# Minibinder mutations against a pyridoxamine 5'-phosphate oxidase family protein

Our target is a pyridoxamine 5'-phosphate oxidase family protein from a Dehalococcoidia bacterium.

Target sequence: MTEYGELIAKKLTAKLPEDKLKERIATMFKEQTMCVIATASSDGQPRATPLECFAEGITLYIFADPGTKIENIKVNPKVSVTICNQLKPSWKGDDWKTHKAIKITGLATILEPDEPESIHTRKEVIHWQEFVGALGRDTTEPPKGLVIKVEPKKIEYSESELMTEGYSSKQIWEAPA

Starting minibinder: SSDEEEDEELRAEFRKLVRQFFEARERMFANGSDEDDIDFAMIIARRLVRRFQGSDDPAEKREVIKAMERLLKWMSS

Modelled complex:
């Protein structure tokens, strides 16, 4: 029996302490800069959009242009966000240990370009200075654009390697009531 | 030419391309381009800018310049 097979058979249920779980989530946000955000129209039509995302703690921010995703959020703030590292089509040796995924249930709001939070976010979280530096300016206004702010209500974090530490591979964080 | 002169030439060329990128993006909006194409263009441009600013290697900077030129051609197609 493989190590993976033995660990799966144990049906581990142990939870990480909350601080450790938030640390694992934050680490994955730093490692993975792309997400898929799912939005829905007022009549329920889903739209999944791959975008760069950035984090401050466990709050996500996405610099975005106008379009269906923005229109959806304005009429339906309920969103789902997923981040997953690359999945191999077949696993060898310890490949199964590399699997990580995040599923976020949350609420999105649109920050307009002139709002102070939008300006701060574009400067300090999204690091828009990369564009300003490319234009040869020392300081400028950040590029104008919308920011999608996602406040998680629930985060389902998967990490297969946690089983080697005696924990469930699936961990749940929920926002305080 | 010196290393400083070459780097300044690369920075000047890249700065020009970034300016052209924002102009092209405005044209995509004006022309009603597919929102997914506009999203894609921004994702690629940000990654190219990050690579350029984070590199000390002139060869890599030239690769990024060429990639930005290809992006601009695609945006105008």
């Amino acid at each position: 029996m493989t190590e993976y097979g033995e660990l799966i058979a144990k049906k581990l249920t142990a939870k990480l302490p909350e601080d450790k779980l938030k640390e694992r989530i934050a680490t994955m946000f730093k490692e993975q800069t792309m997400c898929v955000i799912a939005t829905a129209s007022s009549d329920g039509q889903p739209r999944a959009t791959p975008l760069e995302c950035f984090a401050e703690g466990i709050t996500l921010y996405i610099f975005a242009d106008p379009g269906t995703k923005i229109e959806n959020i304005k009429v339906n703030p309920k969103v789902s966000v997923t981040i997953c590292n690359q999945l191999k089509p077949s696993w060898k040796g310890d490949d199964w240990k590399t699997h990580k995924a995040i599923k976020i249930t949350g609420l999105a709001t649109i920050l307009e370009p002139d709002e102070p939070e939008s300006i701060h976010t574009r400067k300090e979280v999204i690091h828009w200075q990369e564009f300003v530096g490319a234009l040869g300016r020392d300081t400028t206004e950040p590029p104008k654009g919308l920011v999608i702010k996602v406040e998680p209500k629930k985060i389902e974090y998967s990490e297969s390697e946690l089983m080697t530490e005696g924990y469930s591979s699936k961990q749940i964080w929920e926002a305080p009531a | 030419s010196s290393d400083e002169e070459e780097d300044e030439e690369l920075r000047a060329e890249f700065r020009k391309l970034v300016r052209q990128f924002f102009e092209a993006r405005e044209r995509m909006f004006a022309n009603g381009s597919d929102e997914d194409d506009i999203d894609f263009a921004m994702i690629i441009a940000r990654r190219l800018v990050r690579r350029f600013q984070g590199s000390d290697d002139p060869a890599e900077k030239r690769e990024v310049i060429k990639a930005m030129e290809r992006l601009l051609k695609w945006m105008s197609s």

All the structures and outcomes we discuss are computational predictions, not measured results.

## 1. Arg19Trp, Ile43Glu and Arg46Leu

We begin with Arg19Trp in the binder's first helix, plus Ile43Glu and Arg46Leu in its second. This candidate is disfavored by the calculation. Neither it nor the starting design is placed reliably on the target, so we have no contacts to explain why. The start remains the running best.

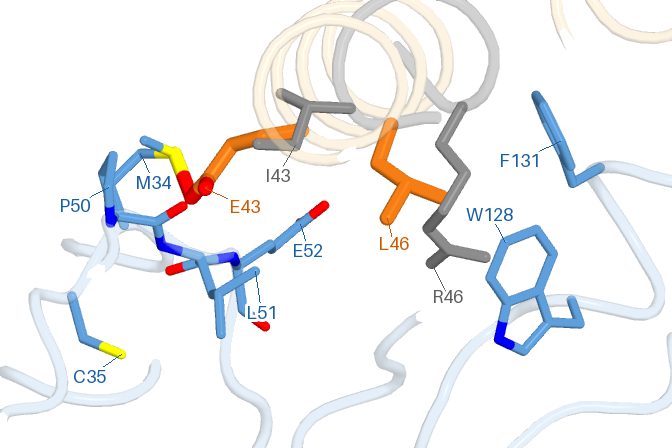
Arg46Leu and Ile43Glu with target Met34, Glu52, Trp128 and Phe131, showing old side chains in gray, new ones in orange and target residues in blue. Here and below, any dashes link polar atoms that lie close in one sampled model; the description keeps to bonds found in a majority of the models.

## 2. Glu35Leu

Next, Glu35Leu comes out behind in the prediction. It trades an acid in the second helix for a hydrophobic side chain, but the binding mode stays uncertain, and so does the cause.

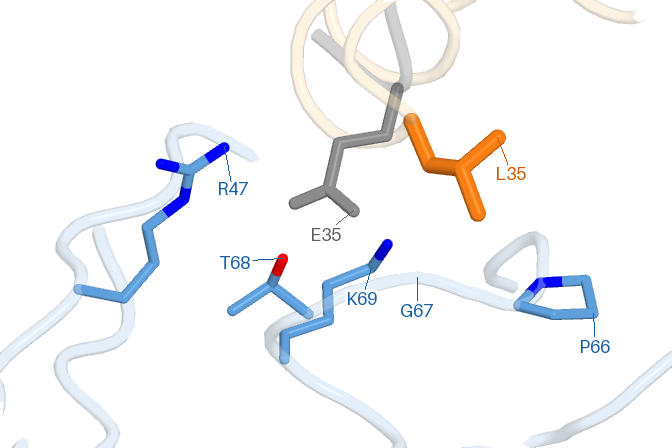
Glu35Leu with target Arg47, Thr68 and Lys69.

## 3. Ala45Arg

With Ala45Arg, predicted binding is weaker. A methyl group in the second helix becomes a long, charged chain, though without a dependable model of the complex we cannot say what it meets.

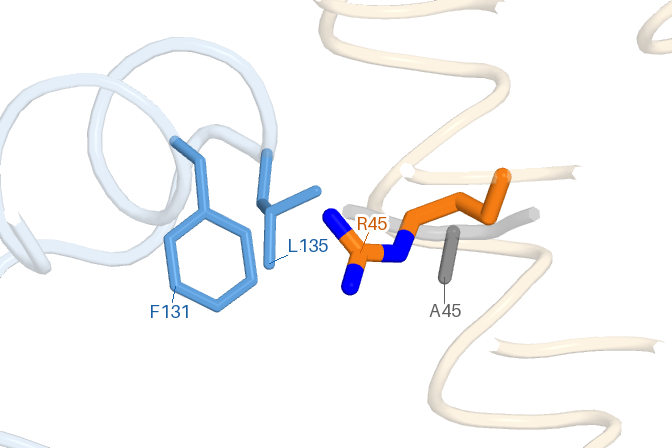
Ala45Arg with target Phe131 and Leu135.

## 4. Glu35Gln

Glu35Gln is expected to be a weaker binder than the start. Glutamine keeps roughly the shape of glutamate without its charge. Since leucine also loses here, the charge may matter, but we still lack a trustworthy structure to check.

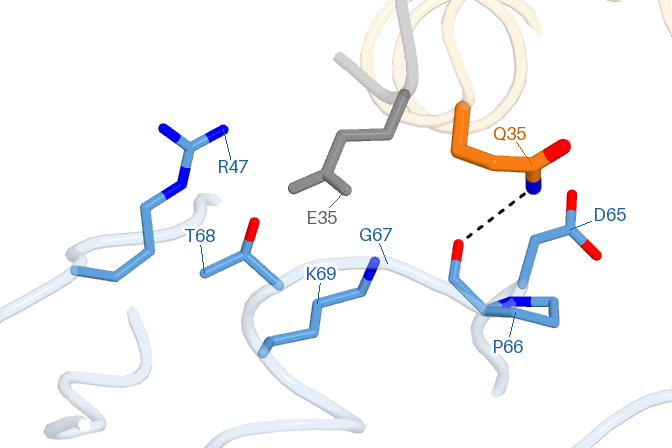
Glu35Gln with target Arg47, Asp65, Thr68 and Lys69.

## 5. Val18Ile

Val18Ile leaves the prediction essentially unchanged. The extra carbon in the first helix does nothing to settle where the binder sits, and we keep the starting sequence.

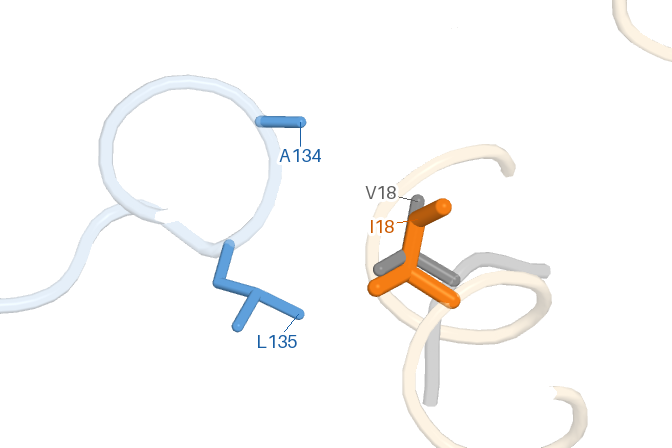
Val18Ile with target Ala134 and Leu135.

## 6. Arg19His and Arg25Lys

Now take Arg19His and Arg25Lys, both in the first helix. The pair is favored by the calculation, and a credible complex appears. His19 rests against target Leu135, while Lys25 forms a salt bridge with Asp65 in a target loop. Both contacts make chemical sense, though we cannot divide the credit. This candidate becomes the running best.

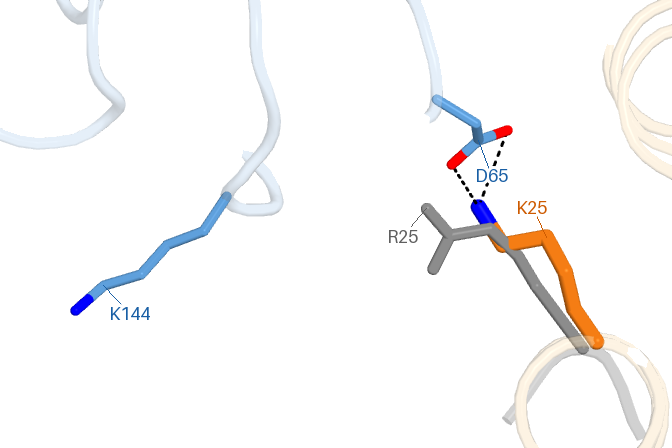
Arg25Lys with target Asp65 and Lys144.

## 7. Lys25Glu and Arg46Tyr

Combining Lys25Glu with Arg46Tyr gives a candidate predicted to bind more weakly, and its placement becomes uncertain. In the running best, Lys25 pairs with target Asp65, which a glutamate would probably repel. Arg46 forms a salt bridge with target Glu52 and lies against Phe54, Trp128 and Phe131. Either mutation could be responsible, and we keep neither.

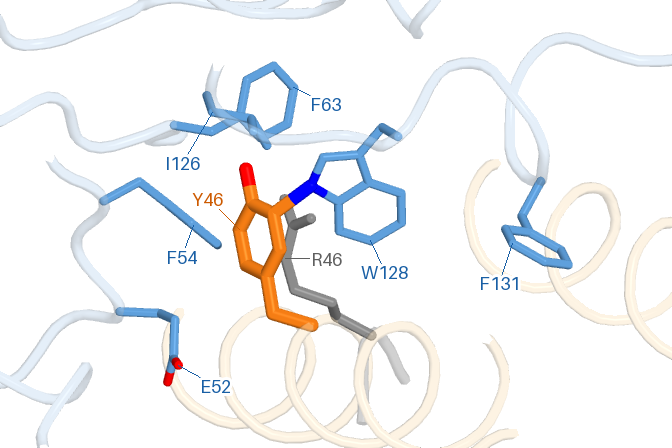
Arg46Tyr with target Glu52, Phe54, Trp128 and Phe131.

## 8. Phe22Ile, Lys25Tyr and Asp36Asn

Phe22Ile, Lys25Tyr and Asp36Asn together come out far behind in the prediction, with no reliable docking. Look at what they replace: Phe22 packs against target Phe131, Lys25 pairs with target Asp65, and Asp36 pairs with target Arg47. Removing the ring and those charges plausibly undermines the interface, but we cannot tell which loss matters most.

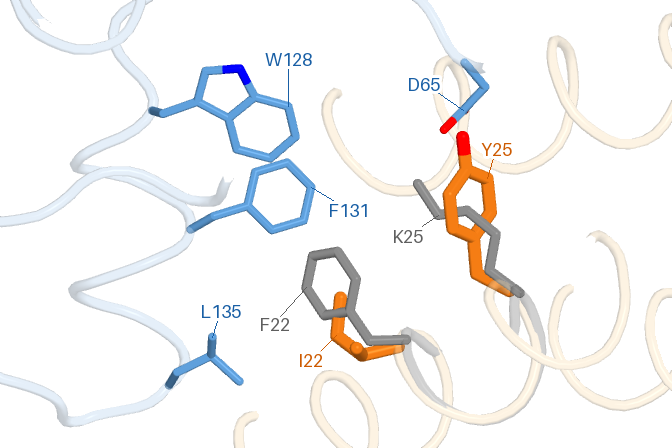
Phe22Ile and Lys25Tyr, laid onto the earlier design's pose, with target Asp65, Trp128, Phe131 and Leu135.

## 9. Arg15His, Val18Gly and Arg46Ser

Here we have Arg15His and Val18Gly in the first helix, with Arg46Ser in the second. Predicted binding is much stronger.

His15 keeps the arginine's contact with target Leu135 and adds Gly136. Gly18 only grazes target Leu135, whereas valine packs against both it and Phe131. Ser46 hydrogen-bonds to target Glu52, giving up the arginine's salt bridge and aromatic neighbors.

Elsewhere, binder Phe14, Phe22 and Ala45 gain contacts with target Leu135, Arg137 and Phe131, respectively, while binder Met42 leaves target Trp128, and binder Ile43 and Arg47 leave target Glu52. Perhaps smaller side chains let the helices seat differently. All three mutations enter the running best.

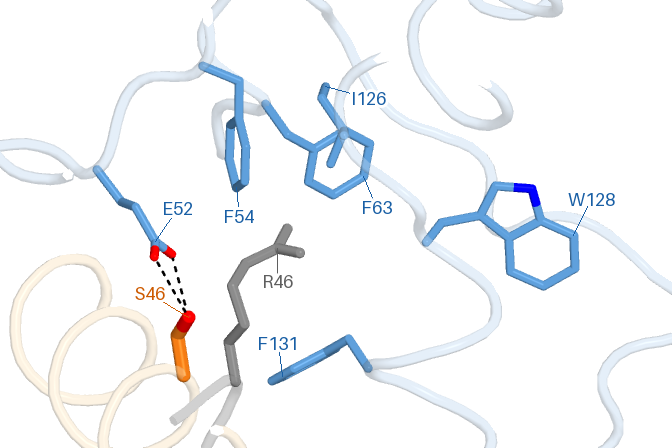
Arg46Ser with target Glu52, Phe54, Trp128 and Phe131.

## 10. Phe22Leu, Lys25Arg and Glu35Asp

The candidate with Phe22Leu, Lys25Arg and Glu35Asp is strongly disfavored by the calculation. Leu22 keeps target Leu135 and Arg137 but loses Phe131 and Val132. Arg25 preserves the salt bridge to target Asp65. The shorter Asp35 still pairs with target Arg47 and adds Lys69, but holds Thr68 only through its backbone. With the salt bridges surviving, we might suspect the lost packing.

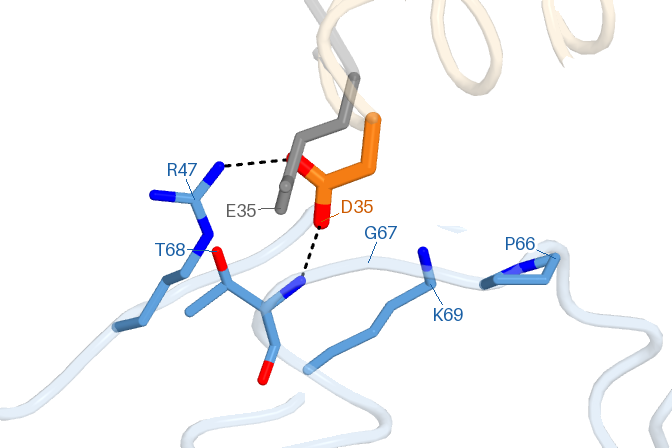
Glu35Asp with target Arg47, Gly67, Thr68 and Lys69.

## 11. Phe22Leu

What about Phe22Leu alone? It is predicted to bind far more weakly. Again leucine misses target Phe131 and Val132, and binder Phe14 also loses target Leu135. So this mutation is enough for a large predicted drop. Hydrophobicity alone seems insufficient here: the phenyl ring probably supplies the reach to span this patch. Phe22 stays.

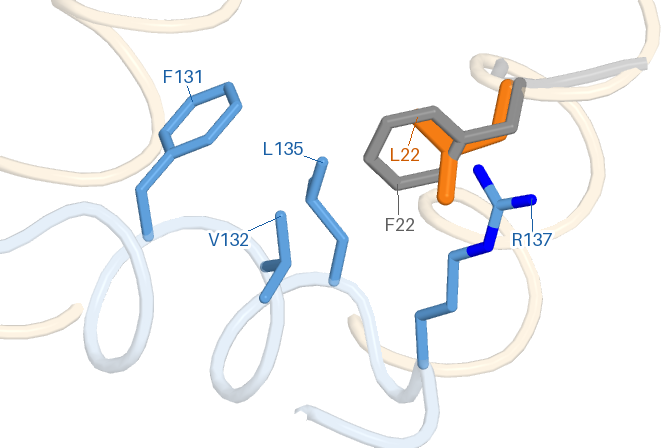
Phe22Leu with target Phe131, Val132, Leu135 and Arg137.

## 12. Ser46Asn

For Ser46Asn, predicted binding is about the same. Asparagine exchanges serine's hydrogen bond to target Glu52 for packing against Glu52 and Phe131. That suggests either modest polar side chain will serve, and the running best keeps serine.

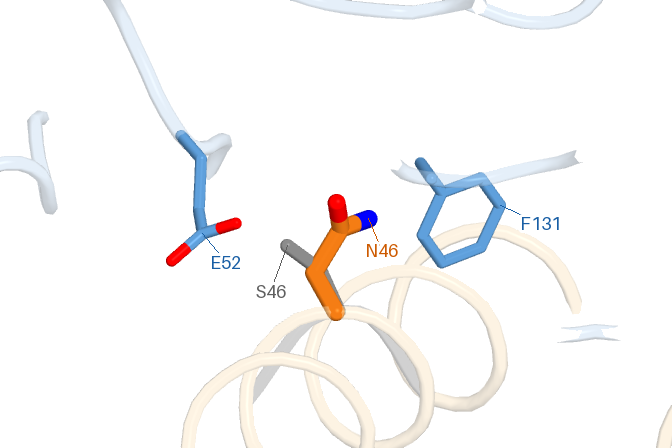
Ser46Asn with target Glu52 and Phe131.

## 13. Gly18Ala

Gly18Ala is expected to be a much weaker binder. Alanine only brushes target Phe131 and Val132, yet the effects spread. Binder Phe14, Ala45 and Arg50 lose target Leu135, Phe131 and Thr33, respectively, and new contacts from binder Met42, Arg47 and Gln53 evidently do not compensate. Alanine normally suits a helix better than glycine does, so we infer that this seating leaves little room even for a methyl group. We retain Gly18.

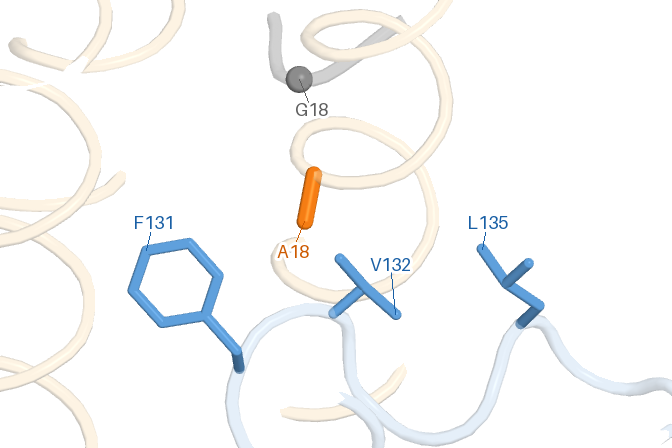
Gly18Ala with target Phe131, Val132 and Leu135.

## 14. His15Ser and Asp39Thr

With His15Ser and Asp39Thr, predicted binding is far weaker. Ser15 makes only glancing contact with target Leu135 and Gly136, where histidine packs. Thr39 avoids the aspartate's like-charge approach to target Asp65, but gives up the salt bridge to Lys69 and most of the contact with Leu51. Binder Ile38, Ala45 and Arg50 lose packing too, although His19 gains contacts. Either mutation could drive the decline, and both are dropped.

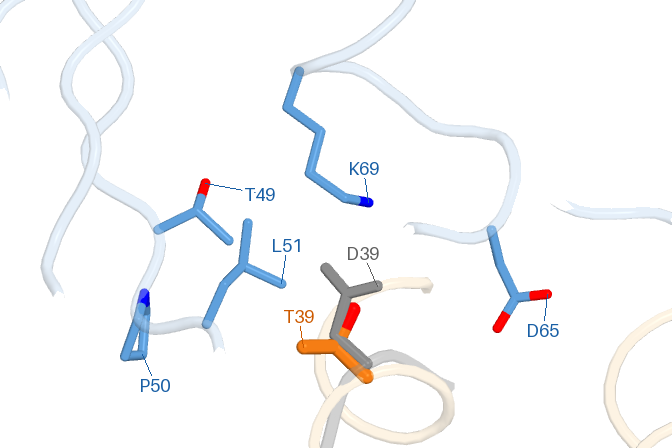
Asp39Thr with target Pro50, Leu51, Asp65 and Lys69.

## 15. Phe29Leu

Phe29Leu, in the first helix, comes out ahead in the prediction. Phenylalanine lies against target Asp65 and Pro66, while leucine scarcely reaches them. A bulky ring may be awkward beside this loop, but the contacts alone do not explain the gain. Leu29 joins the running best.

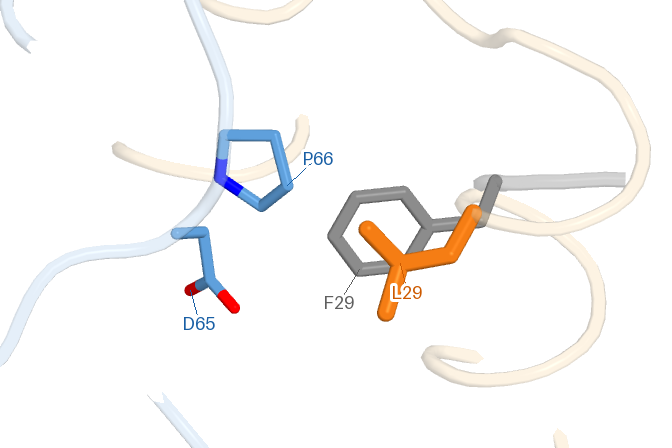
Phe29Leu with target Asp65 and Pro66.

## 16. His15Arg and Ile38Glu

His15Arg paired with Ile38Glu is predicted to bind more weakly. Arg15 touches target Leu135 and Gly136, just as histidine does. Glu38, however, replaces isoleucine's packing against target Asp65 with a nearby negative charge. Repulsion is a plausible cause, though neither mutation is tested alone. The running best stands.

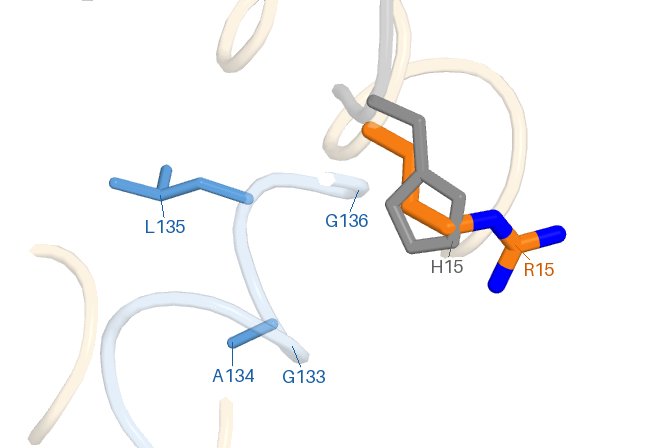
His15Arg with target Ala134, Leu135 and Gly136.

## What this target wants

The overall best is candidate 15, carrying Arg15His, Val18Gly, Arg19His, Arg25Lys, Phe29Leu and Arg46Ser. It has a confidently modelled interface and is predicted to bind far more tightly than the start.

Final minibinder: SSDEEEDEELRAEFHKLGHQFFEAKERMLANGSDEDDIDFAMIIASRLVRRFQGSDDPAEKREVIKAMERLLKWMSS

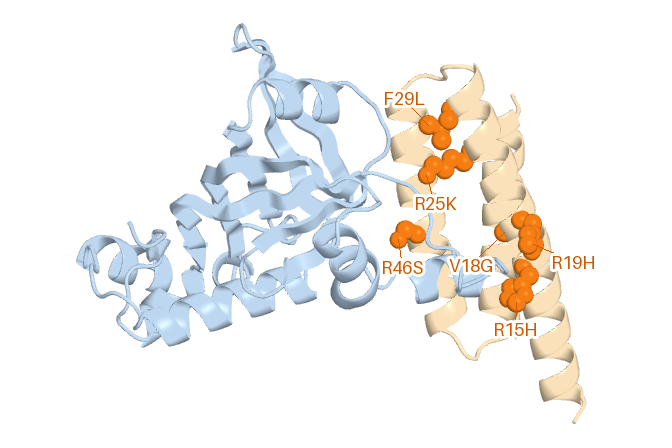
The final complex, with the target in pale blue, the binder in pale orange and side chains that differ from the start as orange spheres.

First, the predictions favor covering the target's hydrophobic helical patch of Phe131, Val132, Ala134 and Leu135. Binder Phe14, His15, Phe22, Met42, Ala45 and Val49 share that job, while His19 hydrogen-bonds to the backbone of target Gly136. Our clearest evidence supports an aromatic ring at binder position 22 and glycine at 18.

Second, they favor complementary charges. Binder Lys25 meets target Asp65, binder Glu35 and Asp36 meet target Arg47, binder Asp39 meets target Lys69, and binder Arg50 meets target Glu52. These pairings appear in the model, but their individual worth is less certain. Binder position 46 accepts serine or asparagine, and position 29 prefers leucine to phenylalanine.

As for what to avoid, the predictions argue most strongly against shrinking Phe22 or enlarging Gly18. More tentatively, they discourage neutralizing the binder's acids at 35, 36 and 39, or adding new ones at 25 and 38, beside target Asp65.